# Minibinder mutations against methionine sulfoxide reductase MsrB

Target, peptide methionine sulfoxide reductase MsrB: MPKIVKKEPKFVEQSGKKVTKSDEQWREQLSDEEFRVCREQGTEPPFSGKLLHNKETGVYACTCCNAPLFISDNKYDSGCGWPSFDAPLNNEAIRYLEDLSHGMVRTEIRCASCDSHLGHVFEDGPKTTGERYCVNSVSLIFNKSDE

Starting binder, 75 residues: SLAERIKNSAKFLYLNLGLSIKEAAKQIKEKYEKLGLVSKEDLERYLEEFEREMKEYKRRMEREYRRRRRRRRRQ

The two are predicted to dock like this:
């Protein structure tokens, strides 16, 4: 049975850049909560994240490797307890994996560059794409764009 | 109670696993229809209560967030 994201992204060329570090190296770089969420697939408490209600224009990048992942134009208020986007920055930014935990079938999303856990994607998004990328604030750093 | 178990199961899907309120209710409805432990009418009522409670919880969390931002700005 297919367990991957139902909607396939557009074909794009891979950027090819990967960031690989040991767990010890990531622990030196990341706070305990960042490591728990990004490297150990934890989830921040709902409604707790600094970026949940952020409405500024800019780029959301991976906390671990700084790869750009989402832009503010795709962020929307989903009513859920985590930042939500209707699309990734591009077809190269996100890696998708089946998640069968808790007796459910979900699609986990990870940073394609360093494999950081980001959250999950659902198919209950707005009519623009039908998708909701549900992302831990802990997994993102926000680069305010006045350019 | 069974009502509390049903609502708590839906709450877990919404608050912990990231499903929307509507999808959480849908999943729990499908589960309990298969189990046959509750009438269809009661199940729908419990899930409507879940949805109402979570919409109010969301509003409360948004108000709390704005109060925290206002306090920090005044510091």

The site consists largely of target loops, with strands contributing R106, F122 and R132. The binder's first helix and the loop after it reach target P46, G79, C80, H102, M104, R106, F122, D124 and R132. Its third helix lies against target F47 and H53.

All structures and binding changes here are computed predictions, not measurements. Each design is compared with its parent sequence, the best one up to that point.

## G18→M + Y65→N

Binder G18, in the loop, makes a backbone hydrogen bond to target R132, while Y65 in helix 3 rests against target H53. On this prediction, the mutations would make binding much weaker, and the parent stays.

The model finds no reliable placement for the binder. The loop may need glycine's flexibility, or asparagine may be too small to replace the ring; the pair does not separate these possibilities.

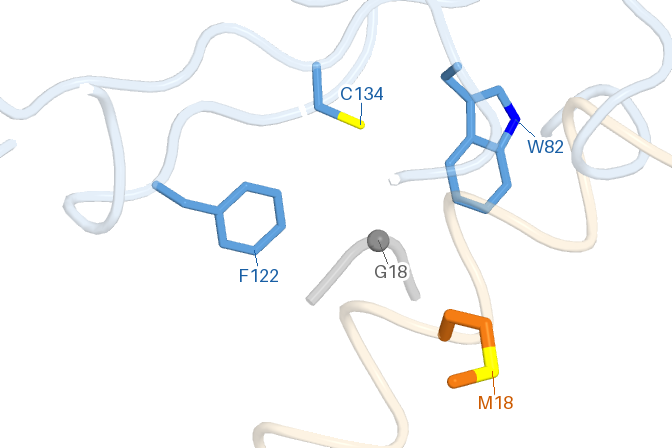
G18→M is laid onto the parent's pose near target W82, F122 and C134, with the old side chain gray, the new one orange and target residues blue. In every panel, a dashed line is a polar contact in that particular model; some don't hold up in repeat predictions, and the text doesn't count them.

## L19→K + E23→M

Loop residue L19 lies against target M104 and F122; E23 in helix 2 has no consistent partner. These mutations likely make a far looser binder in the model, so neither is kept.

The docking becomes uncertain. Lysine plausibly suits this spot poorly, bringing a positive charge to a nonpolar patch near target R106 and R132.

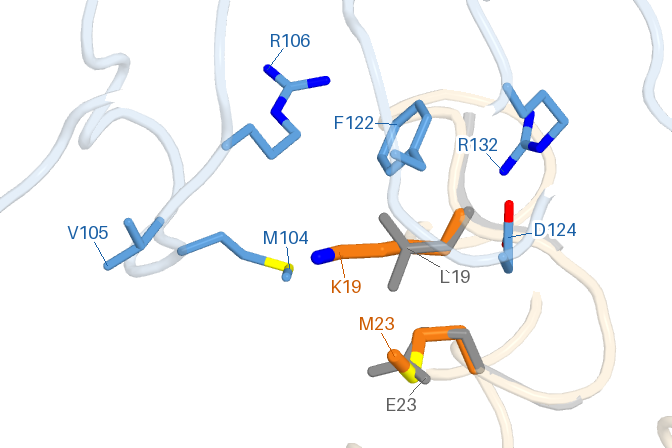
L19→K + E23→M are overlaid on the parent's pose beside target M104, R106, F122, D124 and R132.

## L15→F + L17→E

In helix 1, L15 contacts target P46. L17 nestles against target H102, M104 and R106, and its backbone hydrogen-bonds to R106. With both mutations made, the binder is predicted to grip far more loosely, and the parent stands.

No dependable pose emerges. Burying glutamate where leucine sat could be costly even beside an arginine, although the bulkier F15 may also interfere.

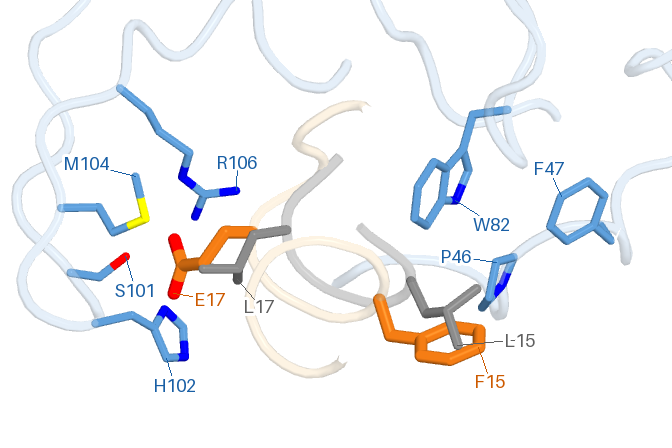
L15→F + L17→E are superimposed on the parent's pose among target P46, W82, H102, M104 and R106.

## L13→Q + Y57→W

L13 in helix 1 only grazes target M104, and Y57 in helix 3 leans on target F47. When these mutations are modeled, the complex is strongly destabilized, so both are dropped.

The binder's position is unresolved. Tryptophan may be too large beside target F47, or glutamine may remove nonpolar packing that supports helix 1.

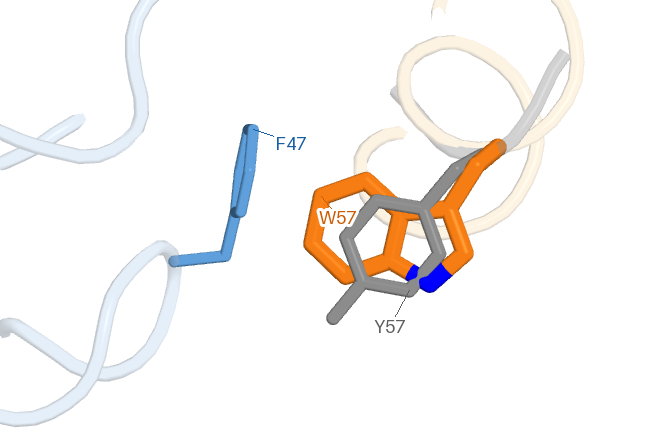
Y57→W is laid onto the parent's pose next to target F47.

## N16→E + R69→Y

N16 in helix 1 brushes target T43 and W82, while R69 in helix 3 makes no lasting contact. Once both mutations are made, the predicted interaction is greatly strengthened, and this design becomes the parent sequence.

Y69 lies against target K50 and hydrogen-bonds to its backbone, and binder Y65 gains a bond to that backbone too. E16 merely skims target W82. Tyrosine offers both a flat packing surface and a hydroxyl, so anchoring helix 3 is a plausible explanation, though neither mutation is tested alone.

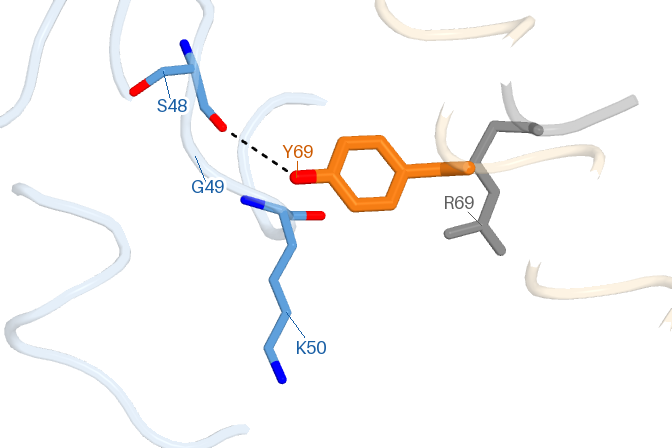
R69→Y is shown beside target S48, G49 and K50.

## L17→Y + R68→H

L17 occupies its niche by target H102 and R106; R68 in helix 3 lightly touches target S48. Owing to these mutations, the modeled complex weakens sharply, and the parent is retained.

There is no trustworthy pose to inspect. Tyrosine and the earlier glutamate may both fit poorly in a space suited to leucine, but H68 could share the blame.

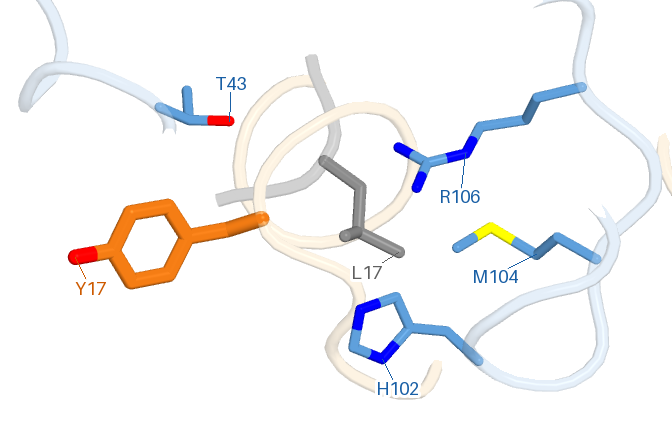
L17→Y is shown with target T43, H102, M104 and R106.

## L19→Y + S20→T

In the loop, L19 contacts target M104 and F122, and S20 hydrogen-bonds to target D124. On this prediction, the mutations would make binding stronger, and both enter the parent sequence.

Y19 sits against target R106 and F122, while T20 gives up the D124 bond and rests on target C80. Binder Q27 now reaches target M104 and binder E62 reaches target F47. These gains come despite binder E23 approaching the like-charged target D124, and despite binder Y14 and L15 losing their hold on target G79, C80 and P46. An aromatic ring may suit the arginine and phenylalanine surface, with the binder shifting to accommodate it.

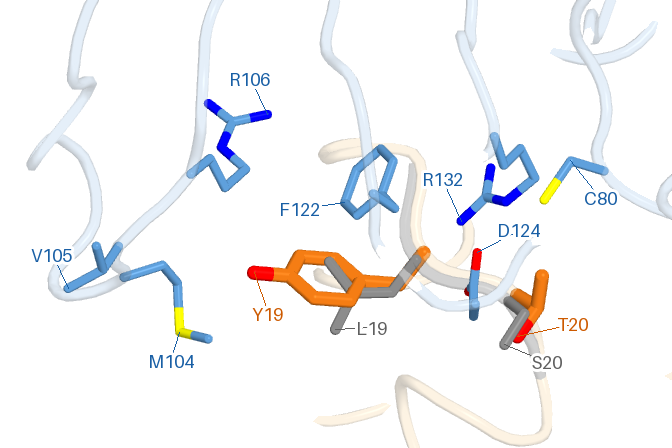
L19→Y + S20→T are shown among target C80, M104, R106, F122, D124 and R132.

## K22→E + Q27→E

Both positions are in helix 2, where K22 has no regular partner and Q27 contacts target M104. The mutations likely give a looser binder by this calculation, and the parent is unchanged.

E22 stays clear of the target and E27 still meets M104, but the distant binder Y69 loses its packing against target S48 and G49. Local contacts do not explain the result, though the added negative charge may matter.

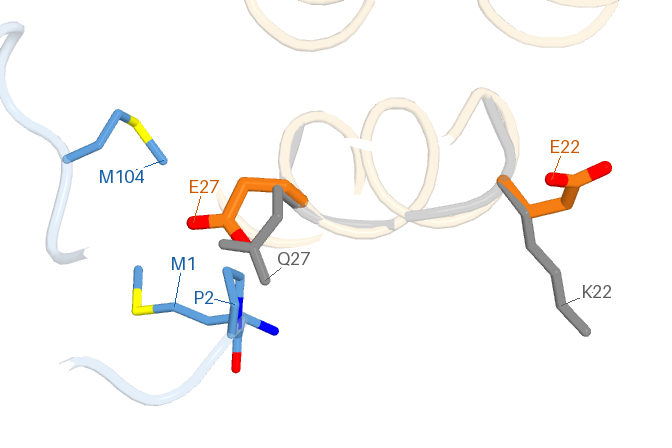
K22→E + Q27→E are shown with target M1, P2 and M104.

## T20→S + R68→Y

T20 rests on target C80, and in this parent R68 hydrogen-bonds to the backbone of target F47. After these mutations, the binder is expected to grip more loosely, so they are set aside.

S20 recovers its bond to target D124, and binder Y14 its bond to target G79. However, Y68 finds no stable partner, and binder E62 loses its packing with target F47 and hydrogen bond to target H53. The restored bonds apparently do not offset the losses along helix 3.

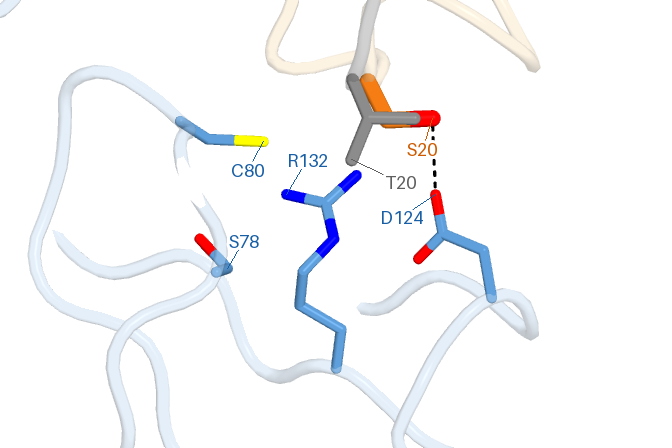
T20→S is shown near target S78, C80, D124 and R132.

## F12→W + E16→L

In helix 1, F12 lies against target H102, and E16 just reaches target T43 and W82. When the pair is modeled, the complex is destabilized, and the parent stays.

W12 keeps the H102 contact and L16 remains marginal. The added nonpolar surface finds no new partner, but the contacts do not explain the decline.

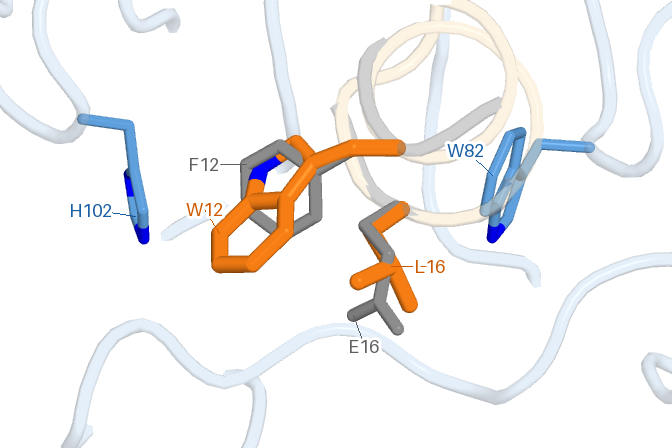
F12→W + E16→L are shown with target W82 and H102.

## K34→R + L43→V

Neither K34 in helix 2 nor L43 in helix 3 consistently touches the target. With these mutations, the predicted interaction is preserved at about the parent's level, and they are not carried forward.

R34 and V43 also stay off the interface, which probably explains why these conservative changes matter little.

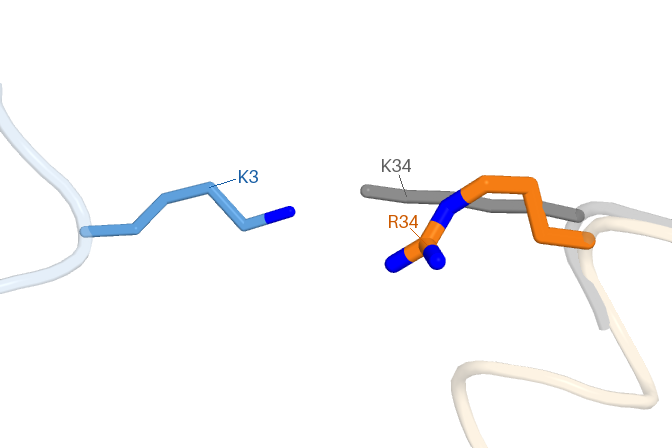
K34→R is shown with target K3.

## L15→Y + E62→S

L15 now only skims target P46 and W82. E62 in helix 3 lies against target F47 and H53 and hydrogen-bonds to H53. Owing to these mutations, the computed complex weakens greatly, and the parent holds.

Y15 remains peripheral. S62 loses H53 and scarcely reaches F47, while binder Y69 slips from target S48 and G49. Serine is probably too short to do glutamate's job, though Y15 may contribute.

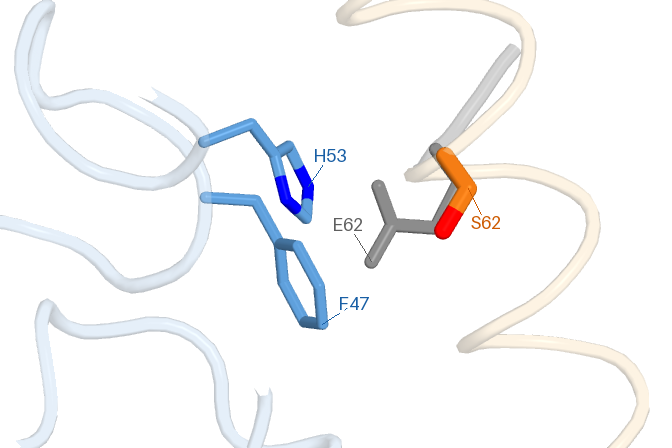
E62→S is shown beside target F47 and H53.

## Y14→K + L17→I

In helix 1, Y14 lightly contacts target F47, G79 and W82, while L17 meets target H102 and R106 and keeps its backbone bond to R106. On this prediction, the mutations would make binding much weaker, so neither is adopted.

The model cannot settle on a pose. Isoleucine retains leucine's nonpolar character but branches closer to the backbone, suggesting that shape matters at 17. The new charge at 14 is another possible cause.

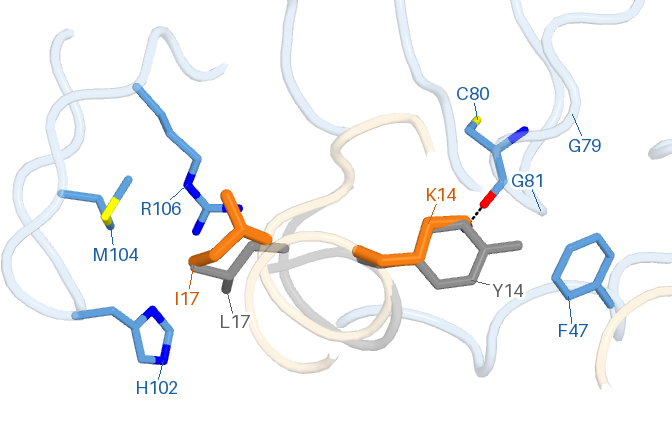
Y14→K + L17→I are shown among target F47, G79, C80, H102, M104 and R106.

## T20→D + Y65→M

T20 contacts target C80. Y65 lies against target L52 and H53 and hydrogen-bonds to the backbone of target G49 and K50. The mutations likely make a much looser binder in the model, and the parent remains.

D20 places a negative charge near target D124. M65 touches target F47 and H53 but loses the backbone bonds, and binder E62 loses its F47 packing and H53 bond. Binder Y19 picks up target M104, evidently too little to compensate. Charge repulsion and the missing tyrosine hydroxyl could each contribute.

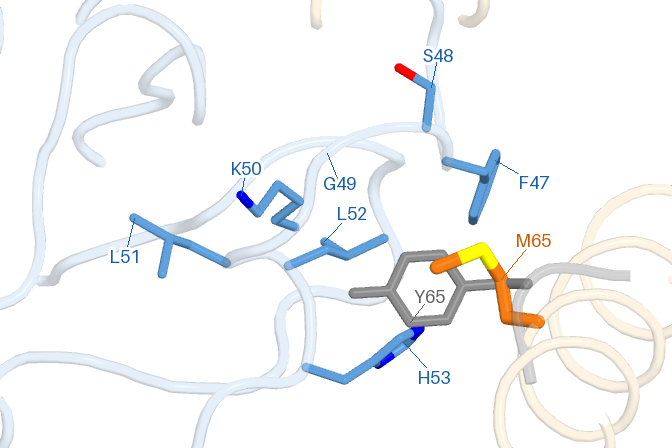
Y65→M is shown along the target loop from F47 to H53.

## Y19→P + Y69→R

Y19 lies against target R106 and F122. Y69 covers target S48, G49 and K50 and now hydrogen-bonds to the S48 backbone. Once both are replaced, the binder is predicted to grip far more loosely, so the tyrosines stay.

No convincing bound arrangement results. Proline removes the aromatic ring and constrains the loop. Arginine at 69 is compatible with a defined pose in the starting binder, so proline is the likelier disruptor.

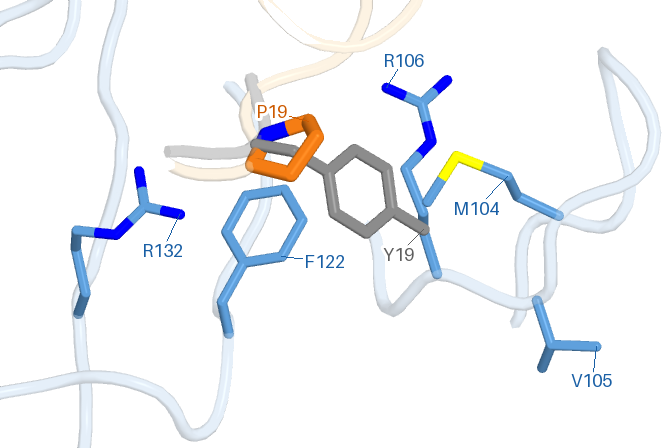
Y19→P is shown near target M104, R106, F122 and R132.

## Y19→L + Q27→L

Y19 contacts target R106 and F122, and Q27 contacts target M104. When these mutations are modeled, the complex is greatly destabilized, and the parent is kept.

L19 exchanges its partners for target M104, which L27 hardly reaches and binder L13 loses. Binder Y14 regains its bond to target G79, but binder E62 leaves target F47 and nears the like-charged target D77. This fits a preference for tyrosine at 19, although L27 confounds the comparison.

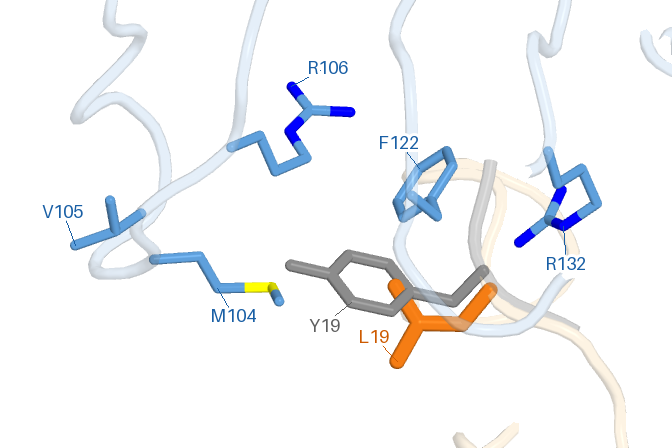
Y19→L is shown near target M104, R106, F122 and R132.

## The resulting binder

The best design carries N16→E + L19→Y + S20→T + R69→Y. Its interface is confidently modeled, and its predicted binding is far stronger than that of the starting binder.

Final sequence: SLAERIKNSAKFLYLELGYTIKEAAKQIKEKYEKLGLVSKEDLERYLEEFEREMKEYKRRMEREYRRRYRRRRRQ

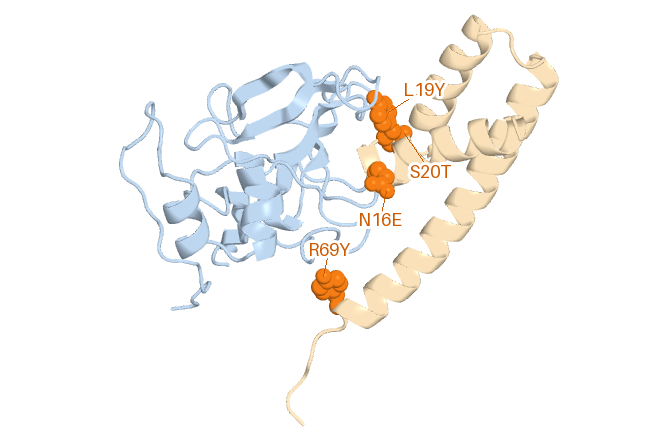
The final complex is shown with the target pale blue, the binder pale orange and the side chains that differ from the start as orange spheres.

## What the target wants

The predictions favor a binder that holds two patches. Because the mutations come in pairs, preferences at individual positions remain inferences.

Around target H102, M104, R106, F122 and R132, they favor leucine at binder position 17, glycine at 18 and tyrosine at 19, with backbone hydrogen bonds from 17 and 18 to the arginines. Binder F12 covers target H102, L13 and Q27 meet target M104, and a small neutral threonine at 20 sits against target C80.

Along the target loop from F47 to H53, they favor side chains that combine packing with hydrogen bonding. Binder Y57, K58 and M61 surround target F47, and E62 reaches target H53. Binder Y65, R68 and Y69 bond to the loop's backbone.

The predictions argue against replacing L17 or G18, putting lysine or proline at 19, or placing aspartate at 20 near target D124. They also disfavor shortening E62, removing the tyrosines of helix 3 and adding negative charge at 22 and 27. Extra bulk at 12 or 15 brings no predicted benefit in the designs tried.